# Side-chain substitutions in an antibody Fv against a Nocardia protein

The target was a pyridoxamine 5'-phosphate oxidase family protein from Nocardia.

Target sequence: MGKRVVGTGSESSGDPRALSLVAALELLGYASAGRLIYIRHALPTLHPAGHLLEGGDLIVFLAATASLGPQRQVVSYQADPLDPATGLRWCVLVTGISNEITDPAEQRHYRTVMPLVAGARPRLLRIHPELAERIADLDGVNER

Starting Fv: VH: QVQLVQSGAEVKKPGSSVKVSCKASGYTFTDYFIHWVRQAPGQGLEWIGYIDPEDDKTEYNQKFKDKATITADESTNTAYMELSSLRSEDTAVYYCARLFLGFDYWGQGTLVTVSS VL: DIQMTQSPSTLSASVGDRVTITCSASSSIKSLHWYQQKPGKAPKLLIYTNVYLESGVPARFSGSGSGTEFTLTISSLQPDDFATYYCHQNDKAPSTFGQGTKVEVK

Computed backbone of the complex, before any changes:
């Protein structure tokens, strides 16, 4: 009986943005880049970023010139993965506490395993996800 | 301000070699690999390879493995590409480029012409 | 190697037209980039990773697609947009480009 799982769980039918952390991380695995959102000098700032997933954490690659200080603690990461199960492209937002990866052995590890961004020594952030949201594509008419 | 400035055009005879330079400024040179891309006249873009300026590690497109040698000099923030045993089909514009989520900065290109 | 095939090779259009260029990969890729090149100039990054506009690129440019099929769209062609466009993958070595699409005045 490995058939359909009905999506009638306790998810609110009036909240299209609700998304479990497990589902968010699975969706982010289908993308390789996104945008880091954080506060700098009291203003929201957005940086292009690459990412990968390891052990329930999100590892984020920022340009070396990013003006992100080590005092950043809570950040959001947004990407637009294509869900292979539905064929729909989602806007996914994950929020959590970030720590810059400064250990040389960890830096070498992540630079070795990120072939999609081969050619940079980015600033590396580890985000431990605490919240996730899904934002539907609003271009054109949607039945969602 | 990020800039990649390449050496000037070269006219070479078959069988000789040429060394093209790419000087980087406006960022920390060792933070990004330098890639090389060629464009033959009227043709598209072909990736040649890259160098990591920090440890001199290189990777080459197999097509160019015995043709191109990529090096870097951290003390001058300059990458080099040497083409050996030049033939007429090596005539092309050669670009250096920096990679971060696509090739975000390019050199102006160096025309290498190989003719008798 | 992953082969990138663009269509069409040449496209004649007028200012104000909606222009669509497609790029097909021979196997699935996660990240596709688009470049604009004018004669005698280096390529310029327009779109990185399928959908994201590079800084300073006009909003009339957009990217879409995933897997093996990708599209660059110019919503209302401007005189500055007559150029050759290339798609590019760097997911797997060797990094490869499409053969190019020349957009010329009708």
């Amino acid at each position: 009986m490995g058939k359909r799982v009905v999506g009638t769980g306790s998810e609110s039918s009036g909240d299209p943005r609700a998304l479990s952390l497990v589902a968010a991380l699975e969706l982010l695995g289908y993308a390789s880049a996104g945008r880091l959102i954080y506060i700098r000098h009291a203003l929201p700032t957005l940086h292009p970023a690459g990412h990968l997933l390891e052990g329930g954490d999100l590892i984020v690659f920022l340009a070396a010139t990013a003006s992100l200080g080590p005092q950043r603690q809570v950040v959001s990461y947004q990407a637009d993965p294509l869900d292979p199960a539905t064929g729909l492209r989602w806007c996914v937002l994950v929020t959590g506490i970030s720590n810059e990866i400064t250990d040389p052995a960890e830096q070498r590890h992540y630079r070795t395993v990120m072939p999609l961004v081969a050619g940079a020594r980015p600033r590396l952030l580890r985000i431990h996800p605490e919240l996730a949201e899904r934002i539907a594509d609003l271009d054109g008419v949607n039945e969602r | 301000q990020v800039q990649l400035v390449q050496s000037g055009a070269e006219v070479k005879k078959p069988g000789s070699s040429v060394k093209v330079s790419c000087k980087a400024s406006g960022y920390t040179f060792t933070d990004y690999f330098i890639h090389w891309v060629r464009q033959a006249p009227g043709q598209g873009l072909e990736w040649i390879g890259y160098i990591d300026p920090e440890d001199d590690k290189t990777e080459y497109n197999q097509k160019f493995k015995d043709k191109a040698t990529i090096t870097a000099d951290e003390s001058t923030n300059t990458a080099y590409m040497e083409l050996s045993s030049l033939r007429s089909e090596d005539t092309a514009v050669y670009y250096c480029a920096r990679l971060f989520l696509g090739f975000d900065y390019w050199g102006q290109g160096t025309l290498v012409t190989v003719s008798s | 190697d992953i082969q990138m095939t663009q269509s069409p090779s040449t496209l004649s259009a007028s200012v104000g037209d909606r222009v669509t260029i497609t790029c097909s990969a021979s196997s699935s890729i996660k990240s596709l980039h688009w470049y604009q090149q004018k004669p005698g100039k280096a390529p310029k990054l327009l779109i990185y990773t399928n959908v994201y506009l590079e800084s300073g690129v006009p909003a009339r440019f957009s990217g879409s697609g995933s897997g093996t099929e990708f599209t660059l769209t110019i919503s209302s062609l401007q005189p500055d947009d007559f150029a050759t466009y290339y798609c590019h993958q760097n997911d797997k070595a060797p990094s490869t480009f499409g053969q190019g699409t020349k957009v010329e005045v009708k």

All structures and changes in binding described here were predicted by computer, and none was measured experimentally.

## Trial 1: L:Tyr52 to Phe

Changing L:Tyr52 to Phe in CDR-L2 lowered predicted affinity sharply. (H: and L: mark the binder's heavy and light chains, each numbered sequentially, and target residues carry no prefix.)

The tyrosine had rested against Ala33, Gly34 and Arg35 of the target, but with phenylalanine the Fv could not be placed reliably. The two side chains differ only by a hydroxyl, which suggested that this site needed a hydrogen-bonding group as well as a ring. The starting design remained the baseline, the best design so far and the parent of the next trial.

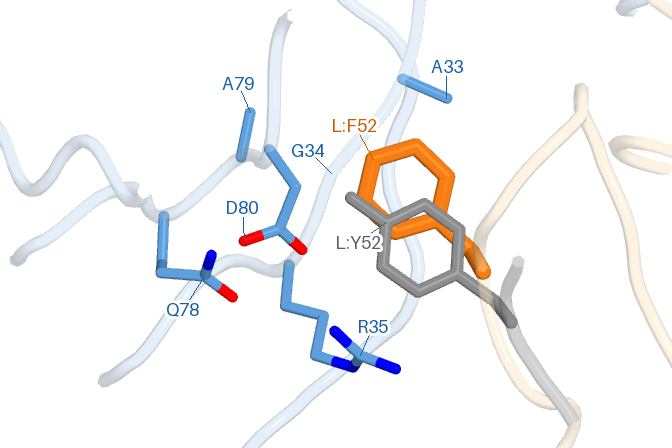
L:Tyr52 to Phe, with the old side chain in gray, the new one in orange, and target residues including Ala33, Gly34, Arg35 and Asp80 in blue. Each close-up shows one of several predicted models, with close polar atoms joined by dashes; a bond that most other predictions lack is treated as absent in the text.

## Trial 2: H:Phe100 to Ile

The substitution of H:Phe100 to Ile in CDR-H3 was strongly disfavored by the calculation and was discarded. Phenylalanine had packed against the target's Leu62 and Ala63, whereas the variant had no dependable binding mode. Isoleucine is also hydrophobic, but it is shorter and branches next to the backbone, so it probably could not cover the same surface as a flat ring.

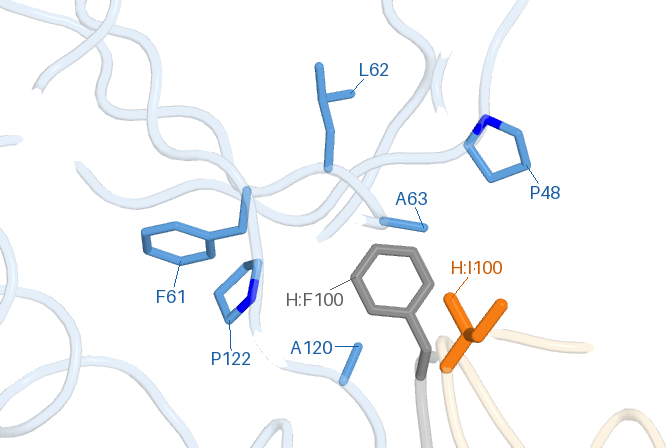
H:Phe100 to Ile, shown with target residues including Phe61, Leu62 and Ala63.

## Trial 3: H:Phe100 to Tyr

Predicted affinity fell on changing H:Phe100 to Tyr, and the baseline kept phenylalanine. The ring still lay against Leu62 and Ala63, and the tyrosine added hydrogen bonds to the backbone of Pro48 and Ala63. Elsewhere, however, H:Tyr32 lost both its packing and its hydrogen bond with Ala64.

Accommodating the hydroxyl may have disturbed the surrounding fit. A buried polar group also gives up its bonds to water, so new hydrogen bonds need not bring a net gain.

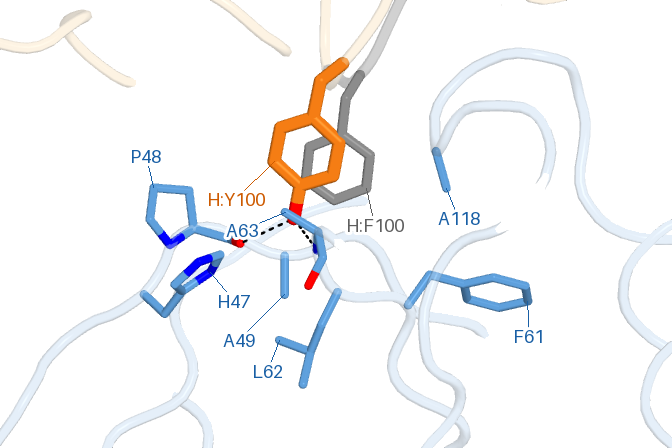
H:Phe100 to Tyr, with Pro48, Leu62 and Ala63 among the target residues drawn.

## Trial 4: H:Leu99 to Met

H:Leu99 to Met, in CDR-H3, was computed to be unfavorable and was not kept. Leucine had only grazed Val117, Ala118 and Ala120 of the target, while methionine made firmer contact with Gly119. The contacts alone did not explain the decline, although ordering a more flexible side chain may have cost more than the packing returned.

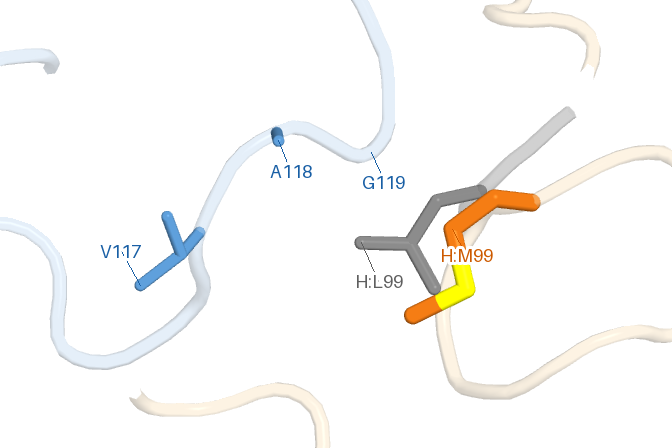
H:Leu99 to Met beside the target's Val117, Ala118 and Gly119.

## Trial 5: H:Leu101 to Phe

A large drop in predicted affinity followed the change of H:Leu101 to Phe, also in CDR-H3. Leucine had sat against Pro48 and Ala49 of the target, and no credible complex emerged once it was replaced. A plausible reading was that the space beside these residues could not accept a larger, rigid ring. The baseline stood.

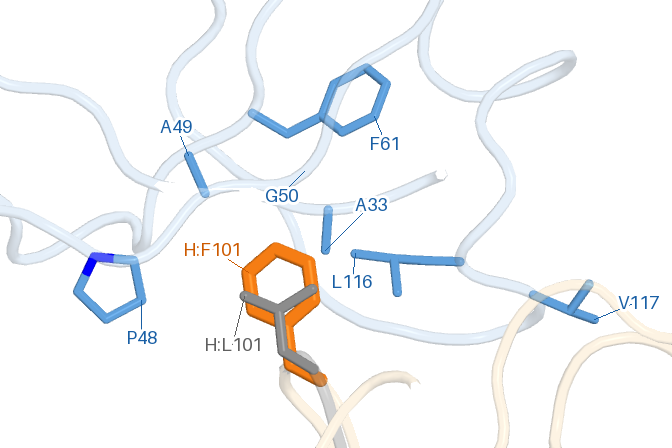
H:Leu101 to Phe amid target residues including Pro48, Ala49, Phe61 and Val117.

## Trial 6: H:Phe100 to Leu

The calculation heavily disfavored H:Phe100 to Leu, so the baseline was unchanged. The original ring had covered Leu62 and Ala63, but the leucine variant could not be positioned with confidence.

Leucine branches farther from the backbone than isoleucine, so the branch point alone was unlikely to explain trial 2. Both aliphatic residues cost more than tyrosine did, which pointed to a need for the shape and reach of an aromatic ring.

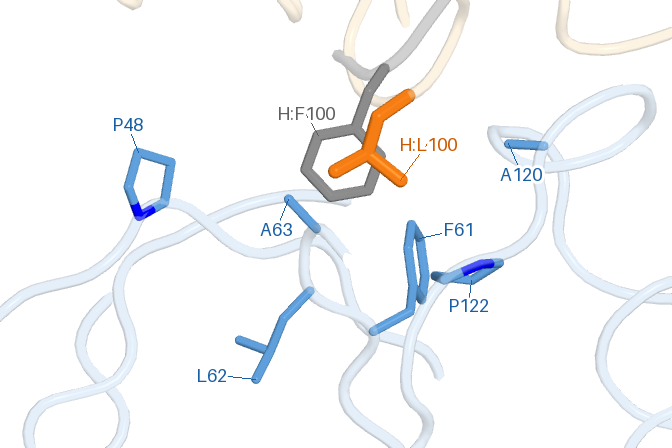
H:Phe100 to Leu, with nearby target residues including Phe61, Leu62 and Ala63.

## Trial 7: L:Lys30 to Thr

In CDR-L1, L:Lys30 to Thr was computed to be highly unfavorable and was dropped. Lysine had formed a hydrogen bond to the target backbone at Gly29 and leaned against Ser32. The variant's placement was too uncertain for its contacts to be read. Threonine can also donate a hydrogen bond, but it lacks lysine's length and positive charge, and either loss could have mattered.

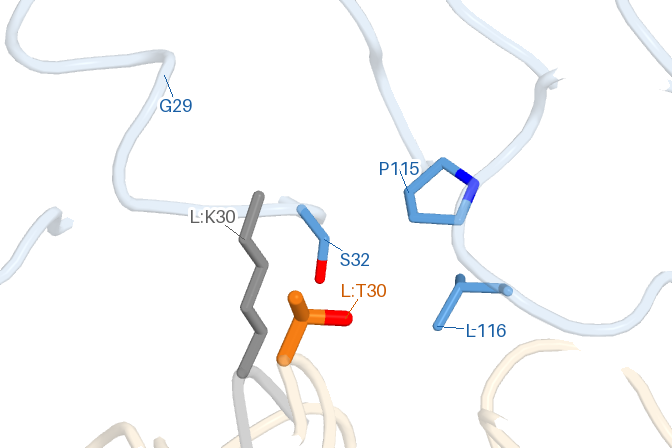
L:Lys30 to Thr, shown with Gly29, Ser32, Pro115 and Leu116 of the target.

## Trial 8: H:Asp55 to Phe

Changing H:Asp55 to Phe in CDR-H2 reduced predicted affinity, and aspartate was retained. It had made only glancing contact with the target's Arg121, yet the variant gave no trustworthy complex. Its neighbors H:Asp52 and H:Glu54 formed salt bridges with that arginine in the baseline, so a bulky, uncharged ring may have disrupted an acidic patch suited to the target's positive charge.

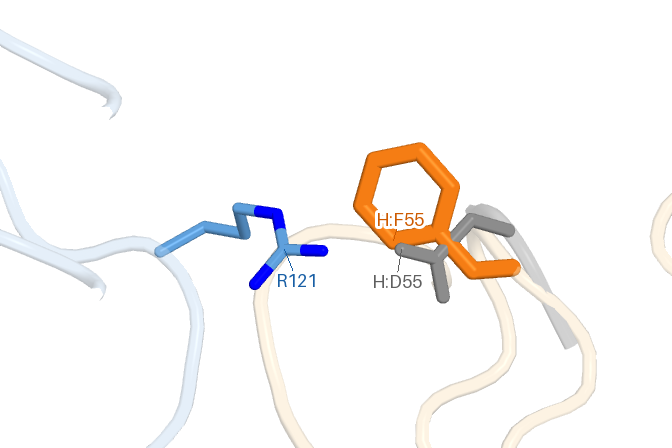
H:Asp55 to Phe near the target's Arg121.

## Trial 9: H:Tyr32 to Ser

Predicted affinity rose with H:Tyr32 to Ser in CDR-H1, and this variant became the baseline. Tyrosine had packed against Ala64 and Ala120 and formed a hydrogen bond to the Ala64 backbone. Serine made no consistent contact with the target, but H:Tyr27 now met Thr65 and H:Phe100 reached Val117.

The benefit therefore seemed indirect: removing a large side chain may have let the neighboring loops settle more closely. A residue could be well connected to the target and still be worth replacing.

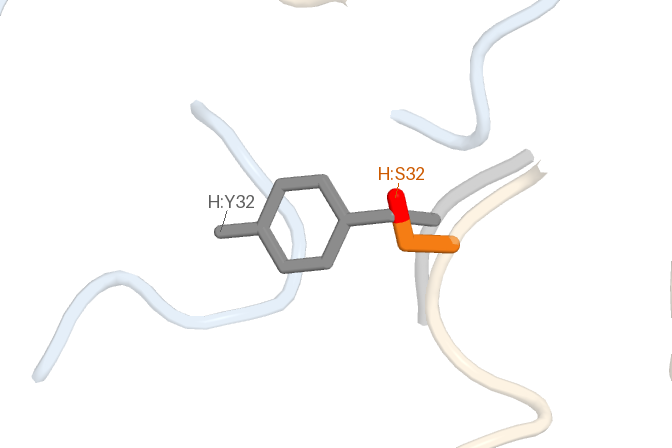
H:Tyr32 to Ser, with the old binder overlaid on the new pose and no target residue near enough to be drawn.

## Trial 10: H:Leu101 to Phe

H:Leu101 to Phe, repeated on the baseline carrying H:Ser32, was again strongly disfavored by the calculation and was set aside. As before, leucine's packing against Pro48 and Ala49 gave way to an unreliable model of the complex. Whatever adjustment the serine had allowed, it apparently had not made room for a ring here.

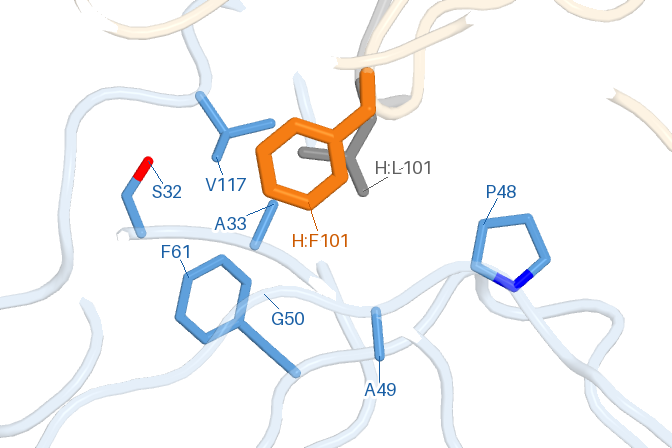
H:Leu101 to Phe in the H:Ser32 background, with target residues including Pro48, Ala49 and Gly50.

## Trial 11: L:Tyr48 to Trp

The framework substitution L:Tyr48 to Trp was computed to be favorable and joined H:Ser32 in the baseline. Tyrosine had packed against the target's Pro48, and tryptophan kept that contact while extending to Arg35. A broad indole ring pairs well with both proline rings and arginine side chains, so the wider coverage probably accounted for the gain, even though this position lay outside the CDRs.

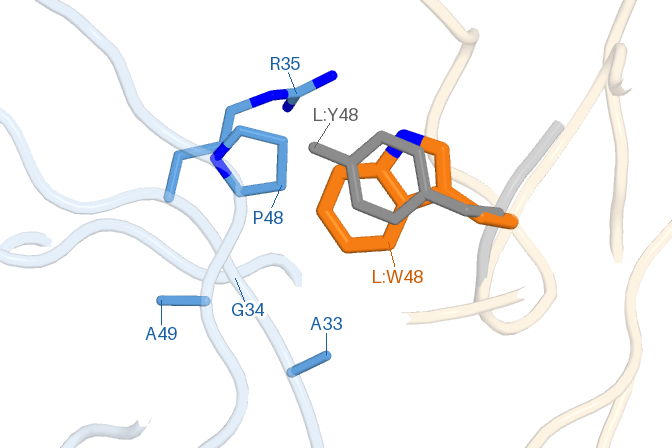
L:Tyr48 to Trp, with Ala33, Gly34, Arg35, Pro48 and Ala49 of the target.

## Trial 12: H:Glu54 to Asp

Shortening H:Glu54 to Asp in CDR-H2 left predicted affinity essentially unchanged, and the baseline kept glutamate. Each acid packed against Arg121 and formed a salt bridge with it. The backbone hydrogen bond between H:Phe33 and Gly119 disappeared without evident net cost. With the negative charge preserved, the site seemed to tolerate either length, perhaps because arginine is flexible enough to adapt.

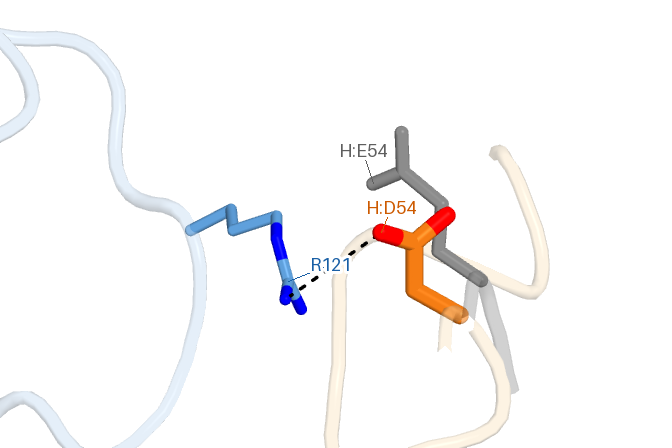
H:Glu54 to Asp alongside Arg121 of the target.

## Trial 13: L:Asn90 to Tyr

The calculation favored L:Asn90 to Tyr in CDR-L3, which was carried forward with H:Ser32 and L:Trp48. Asparagine had scarcely reached Val117, whereas tyrosine packed against Leu116 in the same target helix.

The heavy chain's contacts changed too. H:Phe100 gained packing with Phe61 and Ala118, and H:Phe33 gained Ala120 while losing its backbone hydrogen bond to Gly119. A large ring probably suited this hydrophobic helix better than a small polar amide, and it may also have improved the seating of the adjacent loops.

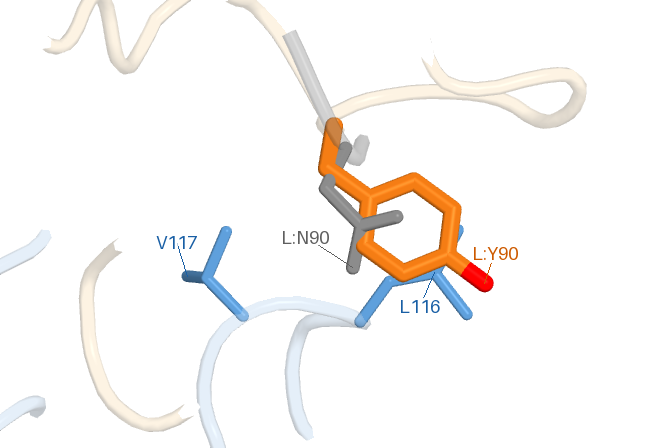
L:Asn90 to Tyr next to the target's Leu116 and Val117.

## Trial 14: L:Leu53 to Arg

L:Leu53 to Arg, in CDR-L2, was computed to be about neutral and was not adopted. Both side chains merely brushed the target's Arg35. An added positive charge might have been expected to repel that arginine, but this position was probably too peripheral for its chemistry to matter much.

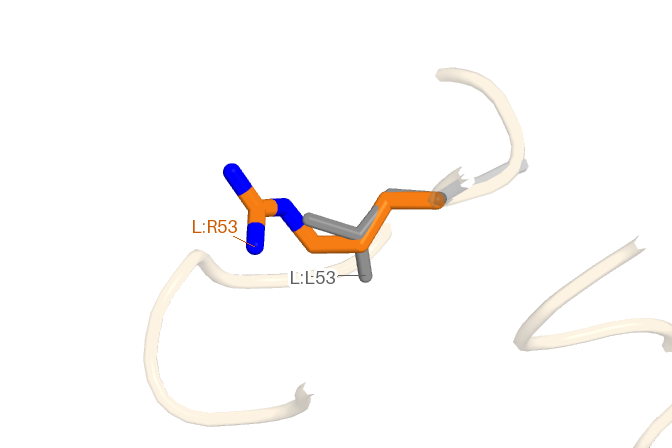
L:Leu53 to Arg, with no target residue close enough to appear.

## Trial 15: H:Leu99 to Val

Predicted affinity fell steeply on changing H:Leu99 to Val, so leucine stayed. In this baseline leucine packed against Val117, while valine met Ala118 instead. L:Tyr90 picked up contact with Val117, but H:Phe33 lost Ala120, H:Phe100 lost Ala118, and H:Leu101 lost a backbone hydrogen bond to Val117.

These scattered losses suggested that H:Leu99 helped hold its neighbors in register with the target. Neither the shorter valine nor, on an earlier baseline, the unbranched methionine had been an adequate replacement.

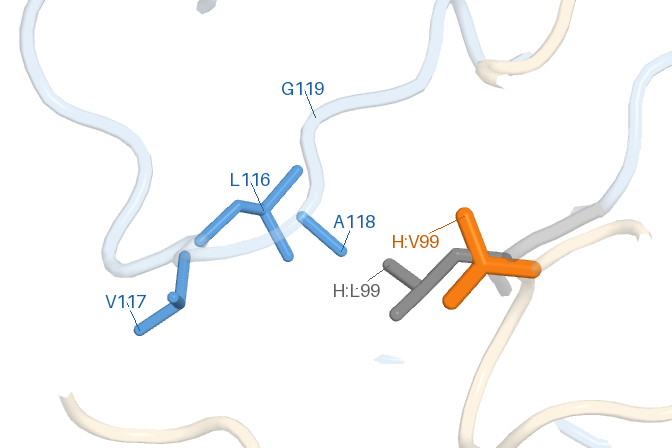
H:Leu99 to Val beside the target segment from Leu116 to Gly119.

## Trial 16: H:Leu101 to Val

Trimming H:Leu101 to Val was computed to be very unfavorable, and the baseline held. Leucine had packed against Pro48, Ala49 and Val117, with a hydrogen bond joining its backbone to that of Val117. Valine only skimmed Pro48 and Leu116, and the Fv shifted on the target. H:Thr30 lost its hydrogen bond to Arg121, H:Leu99 left Val117, and H:Phe100 left Ala118.

With phenylalanine apparently too large and valine too short, this site seemed to select closely for size and shape.

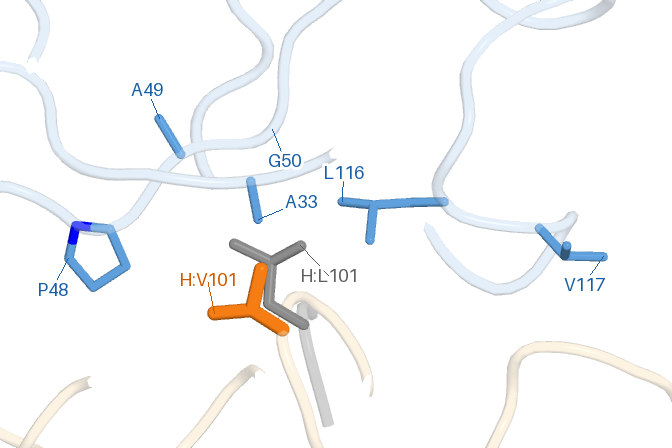
H:Leu101 to Val, with target residues including Pro48, Ala49, Leu116 and Val117.

## Trial 17: L:Tyr90 to Leu

L:Tyr90 to Leu lowered predicted affinity, and tyrosine was kept. Both residues packed against the target's Leu116, so the contacts did not account for the difference. Tyrosine had now outperformed both asparagine and leucine, possibly because its longer, flatter side chain filled the space more completely.

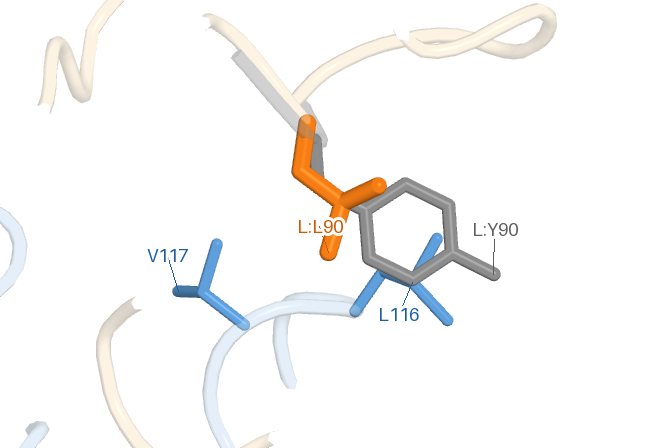
L:Tyr90 to Leu, shown with Leu116 and Val117 of the target.

## The resulting design

The best design overall came from trial 13 and combined H:Tyr32 to Ser, L:Tyr48 to Trp and L:Asn90 to Tyr. Its predicted affinity was far above that of the starting Fv, and its interface was modelled with confidence.

Final Fv: VH: QVQLVQSGAEVKKPGSSVKVSCKASGYTFTDSFIHWVRQAPGQGLEWIGYIDPEDDKTEYNQKFKDKATITADESTNTAYMELSSLRSEDTAVYYCARLFLGFDYWGQGTLVTVSS VL: DIQMTQSPSTLSASVGDRVTITCSASSSIKSLHWYQQKPGKAPKLLIWTNVYLESGVPARFSGSGSGTEFTLTISSLQPDDFATYYCHQYDKAPSTFGQGTKVEVK

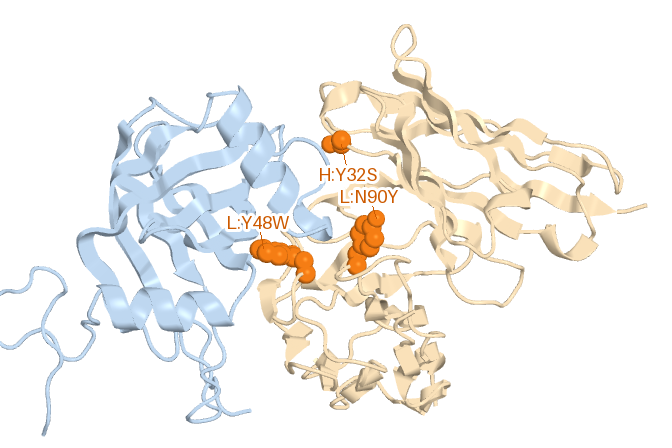
The whole final complex, with the target in pale blue, the binder in pale orange and the side chains that differ from the start as orange spheres.

## What this target wanted from a binder

The predictions favored a closely fitted hydrophobic center in CDR-H3. H:Leu99 lay against Val117, H:Phe100 covered Phe61, Leu62, Ala63 and Ala118, and H:Leu101 linked Pro48 and Ala49 with Val117. Position 100 did best with an aromatic ring lacking a hydroxyl, and both flanking positions with leucine. Every replacement tried in this stretch was disfavored, however conservative it looked.

Around the target's Arg121, the models favored acidic partners. H:Asp52 and H:Glu54 supplied salt bridges, supported by backbone hydrogen bonds from H:Thr30 and H:Asp31. Either acid served at heavy position 54, and aspartate was preferred to phenylalanine at 55.

On the light chain, the calculation preferred large aromatics: L:Trp48 against Ala33, Arg35 and Pro48, L:Tyr90 against Leu116, and L:Tyr52 along Ala33 to Arg35. In the final model L:Tyr52 also formed hydrogen bonds to the backbone of Ala33 and Asp80, consistent with the cost of removing its hydroxyl. Bulk was not favored everywhere, since heavy position 32 did better with a small serine than with tyrosine.

The changes to avoid, according to these predictions, were reshaping the CDR-H3 center, putting a hydrophobic ring at the edge of the acidic patch, removing the hydroxyl of L:Tyr52, and changing L:Lys30 to Thr, although that lysine was tested only in the starting design and was not among the final model's main contacts.